The target was a PaaI family thioesterase from Microvirga.

Target sequence: MSETLINNPFIDLLGVQIEHWDDGYVRARLNLQADHQNRSGVVHGGILTTLLDHVGSFSGLYCTTPGHARFCVTLSLTCNFVGQSKSGSIVAAGRRTAGGRNIYFAQSGILDLAGSVLATGTSVHRYRKGSENPQGVPVNLSDPTLSS

Starting binder sequence: ERVKPEDLTPAEREALRSMIRESLEHMKKYPGVRILDVVLLRDEEGLGMVVFFTTEDGRVFQLVPDRPPQ

The two are predicted to dock like this:
Amino acid sequence: MSETLINNPFIDLLGVQIEHWDDGYVRARLNLQADHQNRSGVVHGGILTTLLDHVGSFSGLYCTTPGHARFCVTLSLTCNFVGQSKSGSIVAAGRRTAGGRNIYFAQSGILDLAGSVLATGTSVHRYRKGSENPQGVPVNLSDPTLSS
Amino acid sequence: ERVKPEDLTPAEREALRSMIRESLEHMKKYPGVRILDVVLLRDEEGLGMVVFFTTEDGRVFQLVPDRPPQ
């Protein structure tokens, strides 16, 4: 029995829950808490930015090779903040739209439960060494490069 | 090579049942498990399985059960 942790602890501390992950697509949920919000109860733009980066990154990282994973760094992320949410849950989704061998592009968005768009993102990611291959690289839980 | 459940032989289906049972038992140590995906792979050693799951605190795991004799 082999078990591999894929994400880093910082994303876990924010309370982000991946609901679906597939080749080229990821969806995640965040149940809003007071520490995600400003004094008016509106979600901090930094939380939205973190979600867009996360789902953008993960949209290119799906790897089914046993004991392996894929890793990247974000080269750029452009966000548009177009709506507000004060309570409930928000849903983020990322889709890999294009790429070459070492770089991929993603589009992302965040909606509230009513279906209103809160934010959109476009991002560029570079695969870390070996992750440009769909088979990815072997994972070691103590390896600092496992963070993406 | 990725395979679909409907393409499994009777022996592979029995191996799958064993791998599912072991995976479910393993995941009992975590609260709030959600299965994201189950991928079936065939190679020189026979049928294998990869399970992606999350825990209540947002961790994401890949789980690879041991393969029973096939």

All structures were modelled, and every gain, loss or lack of change described here is a computed estimate, not a measurement.

## Mutant 1: D37N

D37N improved predicted binding. In the binder's first strand, D37 had hydrogen-bonded to target Y62, whereas N37 bonded to target D22 and the W21 backbone. Binder R2 also gained a salt bridge with D22, although some packing on target P66 was lost. Removing a negative charge probably eased the approach to the acidic D22. This mutant became the parent.

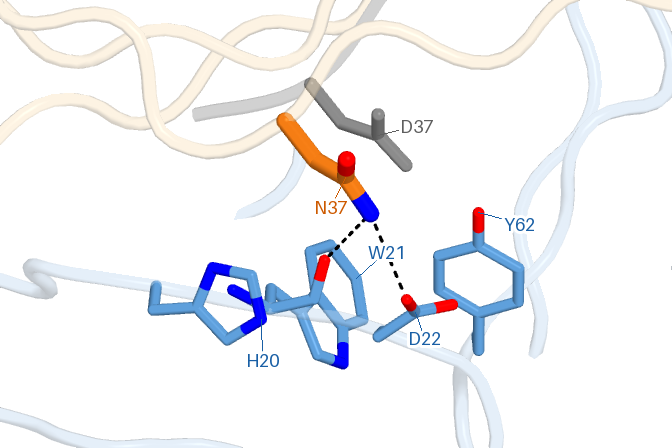
D37N near target H20, W21, D22 and Y62, with the old side chain gray, the new one orange and target residues blue. Only one of the repeated predictions is pictured each time, with dashes for its possible hydrogen bonds; the text follows the consensus of the predictions, so the two can differ.

## Mutant 2: R2K

Predicted binding was reduced by R2K. The arginine, in the binder's N-terminal loop, had formed a salt bridge with target D22, which lysine scarcely reached. Binder N37 also traded its bond to D22 for one to target Y62. Positive charge alone seemed insufficient without arginine's longer, broader side chain.

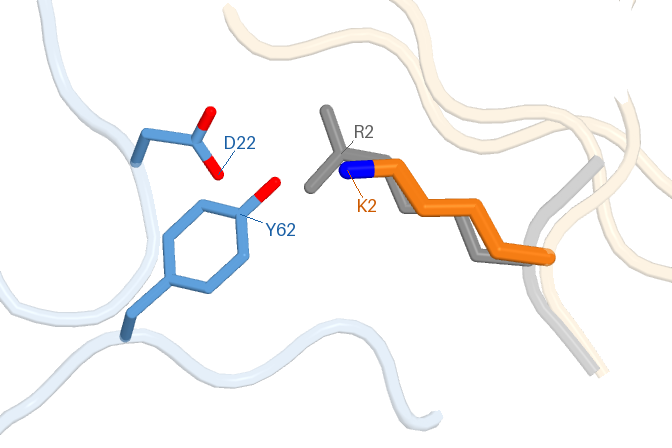
R2K with target D22 and Y62.

## Mutant 3: S23W

S23W reduced predicted binding. Serine and tryptophan both only grazed target M1 from the binder's first helix, so the added bulk brought no new packing. The contacts did not explain the decrease.

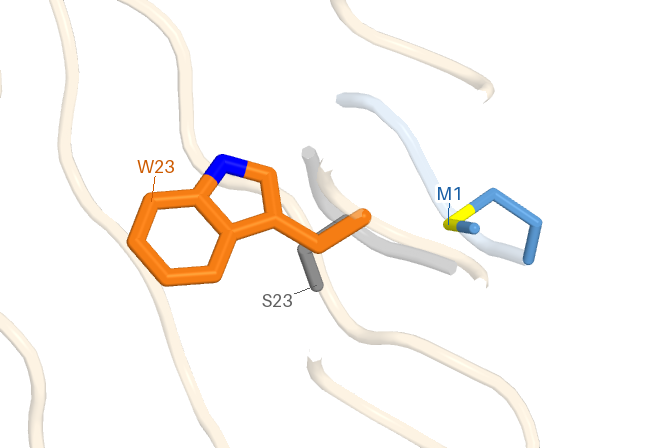
S23W beside target M1.

## Mutant 4: F61I

With F61I, predicted binding was reduced. F61, in the binder's third strand, had lain against target E3 and L5, but isoleucine retained only E3. Binder E56 also lost its backbone hydrogen bond to target Q17, and new salt bridges to target E3 and E19 did not compensate. In this parent, the broad ring may have covered the target's strand better.

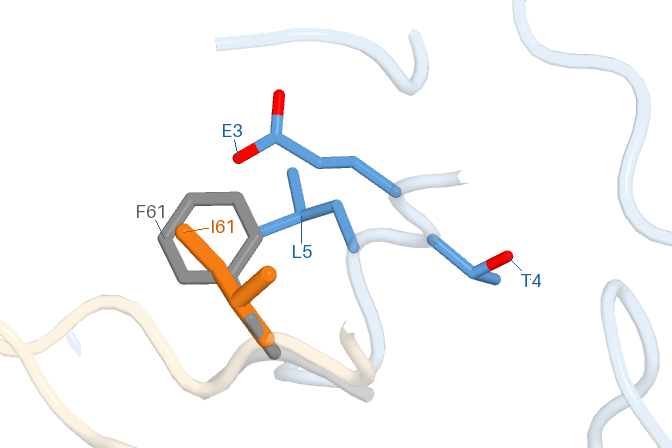
F61I opposite target E3, T4 and L5.

## Mutant 5: R2I

R2I reduced predicted binding. The salt bridge to target D22 disappeared, and isoleucine found no stable contact. As with lysine, binder N37 let go of D22 and binder L36 lost its backbone bond to target H20, suggesting that arginine helped hold this edge of the interface together.

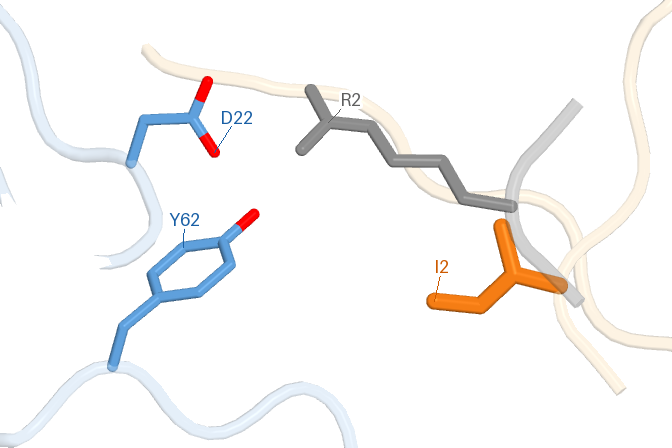
R2I with target D22 and Y62.

## Mutant 6: T54I, F61Y, P65A and D66E

Together, T54I, F61Y, P65A and D66E greatly reduced predicted binding. In the parent, binder T54 had rested on target I18 and binder F61 on E3 and L5, while the loop residues P65 and D66 held target M1 through packing and a hydrogen bond. The mutant could not be placed reliably on the target, and no single edit could be blamed.

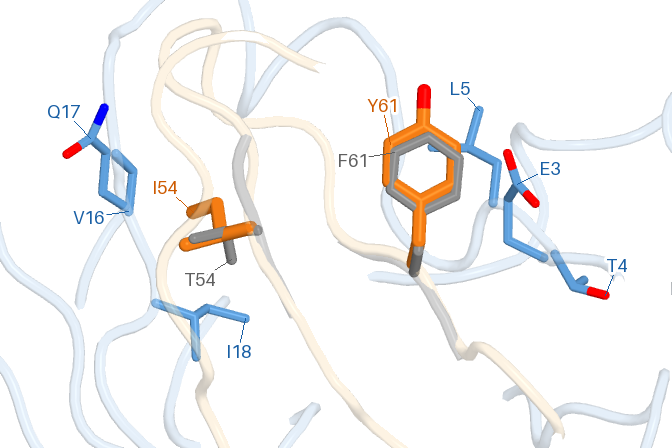
F61Y and T54I with target E3, T4, L5, V16, Q17 and I18.

## Mutant 7: F52H

Predicted binding was improved by F52H. In the binder's second strand, F52 had packed against target I6, W21, Y62 and T64. Histidine kept W21 and Y62 and added a hydrogen bond to the target C63 backbone. Nearby, binder L36 gained packing on W21, and binder V39 and N37 engaged Y62. A smaller, polar ring probably suited a site that combined aromatic side chains with an accessible backbone. This mutant, carrying D37N and F52H, became the parent.

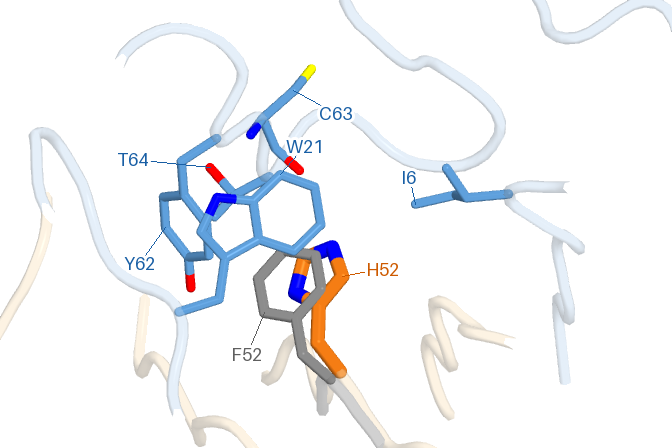
F52H among target I6, W21, Y62, C63 and T64.

## Mutant 8: V50S, D57Y, F61V and D66W

The combination of V50S, D57Y, F61V and D66W sharply reduced predicted binding. Binder V50 had packed on target T64, F61 had covered target E3 and L5, and D66 had bonded to the target M1 backbone; D57 was peripheral. No dependable binding arrangement emerged. Lost hydrophobic packing or the lost hydrogen bond may have contributed, but the effects could not be separated.

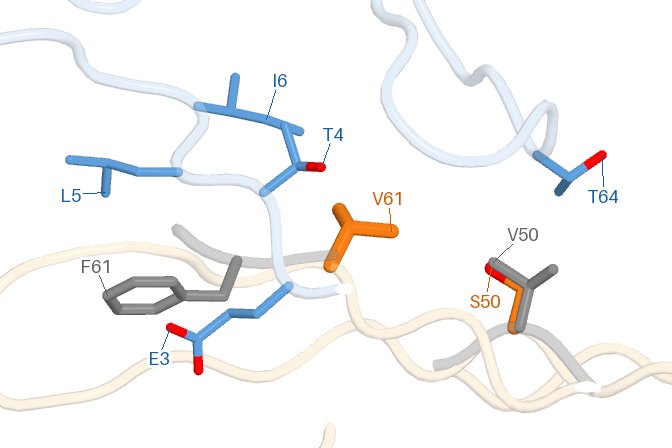
F61V and V50S, overlaid on the parent's pose, with target E3, T4, L5, I6 and T64.

## Mutant 9: R34V, L36R, T55V and D66N

With R34V, L36R, T55V and D66N, predicted binding was greatly reduced. Binder L36 had packed along target I18 to W21, with R34 against target E19. Binder T55 had only brushed target Q17, and D66 had bonded to target M1. Placing a charge at the well-packed position 36 was a plausible cause, but the edit was not isolated and the mutant's placement was uncertain.

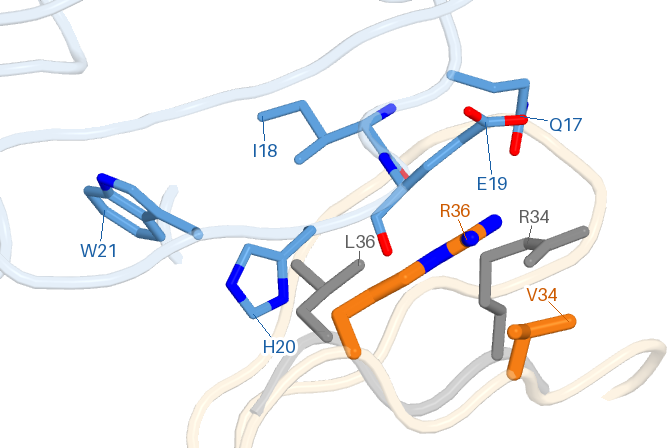
L36R and R34V, overlaid on the parent's pose, with target Q17, I18, E19, H20 and W21.

## Mutant 10: F61L

F61L reduced predicted binding. Leucine packed against target E3 and L5 just as phenylalanine had, so the contacts offered no explanation. As with isoleucine, the smaller side chain may have covered this surface less fully.

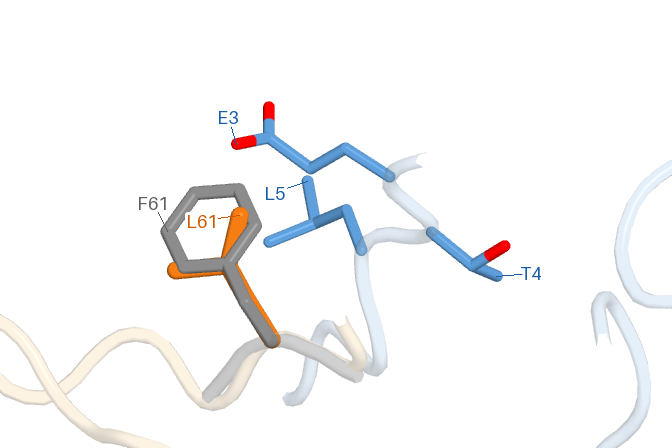
F61L opposite target E3, T4 and L5.

## Mutant 11: R59G

Predicted binding was reduced after R59G. In the loop before the binder's third strand, arginine had leaned on target L5. Glycine gave up that packing and made a backbone hydrogen bond to target D12, while binder E56 lost its bond to target Q17. In this parent, the exchange appeared unfavorable.

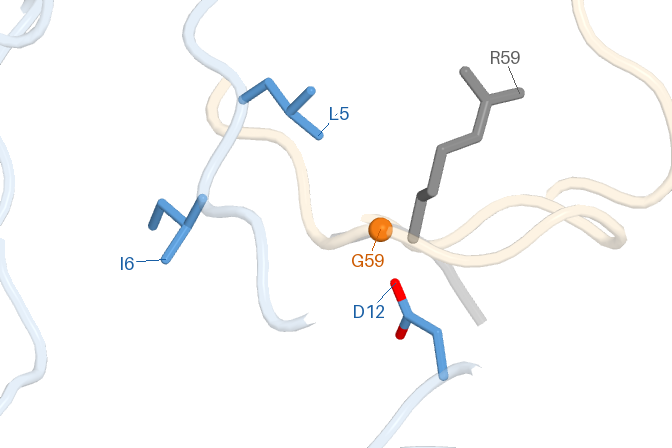
R59G near target L5, I6 and D12.

## Mutant 12: V64M

V64M greatly reduced predicted binding. Like valine, methionine paired its backbone with target S2 and packed on target P66, and only the packing of binder V39 on target Y62 was lost. This hardly accounted for so large an effect, although valine's compact shape and preference for strands may have mattered.

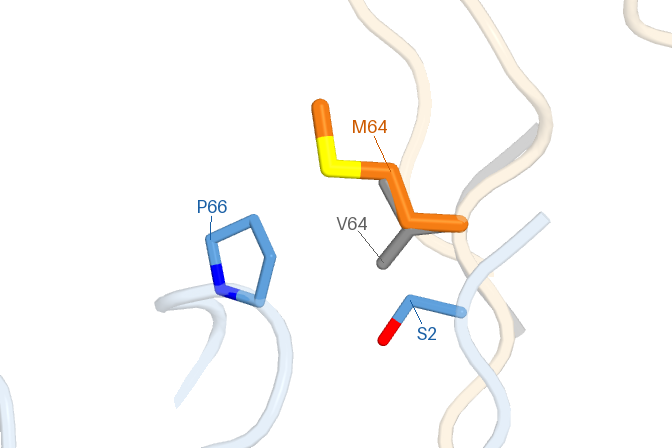
V64M with target S2 and P66.

## Mutant 13: H26L

Predicted binding was strongly reduced by H26L. From the binder's first helix, histidine had packed on target M1 and hydrogen-bonded to target E3. The mutant had no reliable placement, possibly because leucine could offer packing but no polar partner for the glutamate.

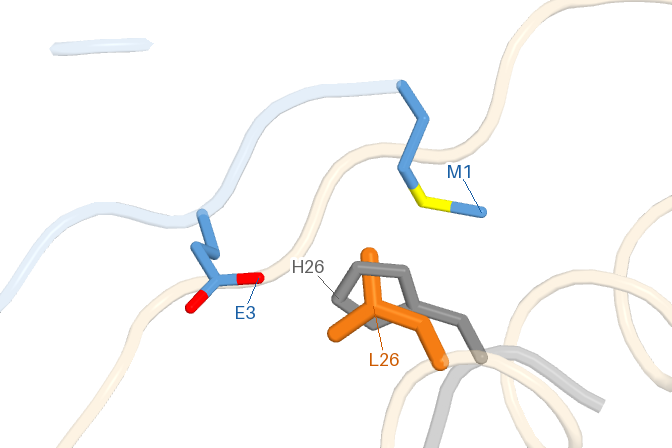
H26L near target M1 and E3.

## Mutant 14: N37Y

N37Y greatly reduced predicted binding. Binder N37 had linked target D22, Y62 and the W21 backbone through hydrogen bonds. With tyrosine, the complex could not be modelled with confidence. The large ring was probably unable to reproduce the close bonding of a short amide.

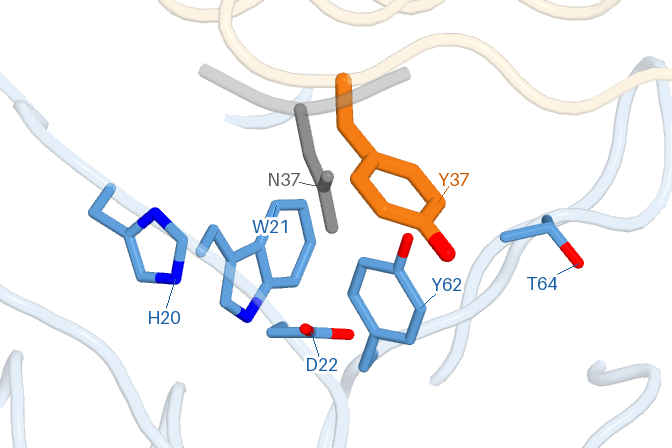
N37Y with target H20, W21, D22, Y62 and T64.

## Mutant 15: V50F

With V50F, predicted binding was markedly reduced. Valine had packed against target T64 from the binder's second strand, and the mutant gave no trustworthy pose. There may have been too little room for a ring beside this target loop.

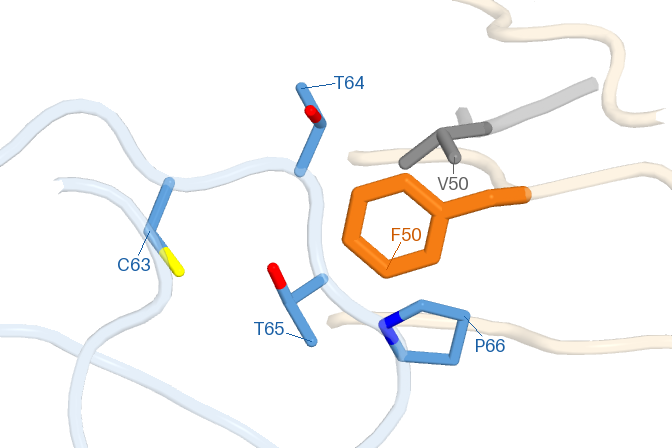
V50F beside target C63, T64, T65 and P66.

## Mutant 16: E1M, V39A, R59G and F61L

Together, E1M, V39A, R59G and F61L improved predicted binding. Binder position 1 made no lasting contact before or after, and A39 largely withdrew from target Y62 and T64. G59 again traded packing on target L5 for a backbone bond to target D12, and L61 stayed on target E3 and L5. Binder E56 lost its bond to target Q17, but binder L36 gained a backbone-to-backbone hydrogen bond with target W21, perhaps reflecting a closer fit.

R59G and F61L had each reduced predicted binding alone, so the gain apparently depended on E1M, V39A or the combination. All four edits were carried into the new parent.

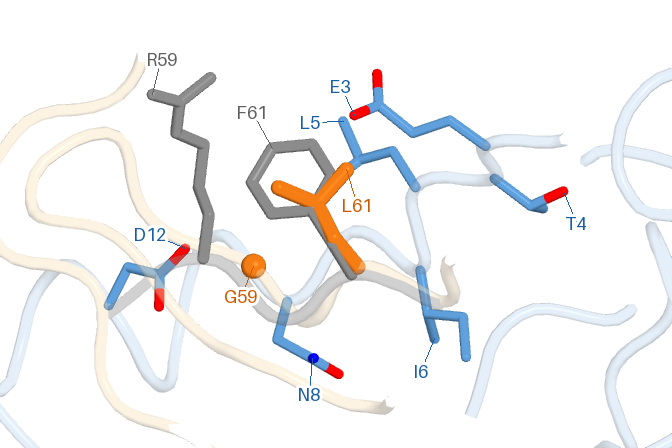
F61L and R59G with target E3, T4, L5, I6, N8 and D12.

## Mutant 17: V60W

V60W greatly reduced predicted binding. Valine, in the binder's third strand, had paired its backbone with target I6 and packed on target W21. Tryptophan kept both and added packing on target I6, N7, I18 and F58, but the backbone bonds from binder L36 to target W21 and from binder G59 to target D12 were lost. Its bulk may have wedged neighboring segments away from the target.

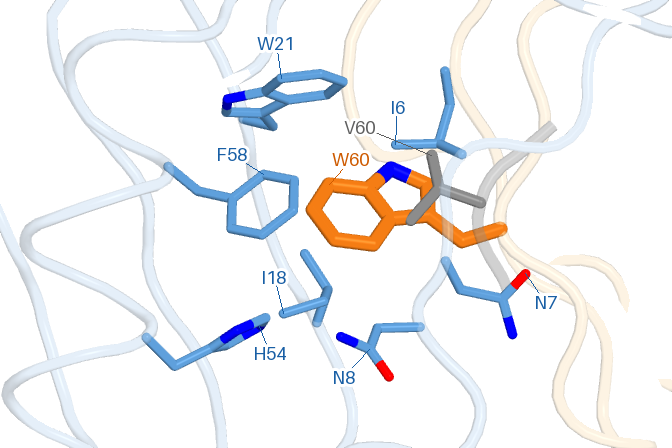
V60W among target I6, N7, N8, I18, W21, H54 and F58.

## Final design and target preferences

Mutant 16 was the best design, with greatly improved predicted binding relative to the start and a confidently modelled interface. It carried E1M, D37N, V39A, F52H, R59G and F61L.

Final binder sequence: MRVKPEDLTPAEREALRSMIRESLEHMKKYPGVRILNVALLRDEEGLGMVVHFTTEDGGVLQLVPDRPPQ

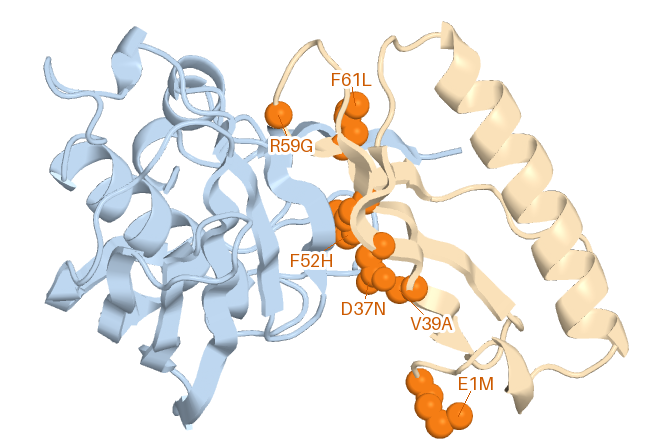
The final complex, with the target pale blue, the binder pale orange and side chains that differ from the start as orange spheres.

The predictions favored a binder strand whose backbone at V60, Q62 and V64 paired with target I6, T4 and S2. Around target W21, D22 and Y62, they favored arginine at binder position 2, a short neutral amide at 37 and a small polar ring at 52, with L36 supplying packing and backbone bonds. Histidine at binder position 26 suited target M1 and E3. At position 61, phenylalanine was preferred over single aliphatic replacements, although leucine was accommodated in combination with other edits.

The predictions disfavored larger side chains in place of the binder's valines at 50, 60 and 64, even when these added contacts. They also argued against bulk at 23 or 37, and against removing the binder's polar partners for target E3 and D22.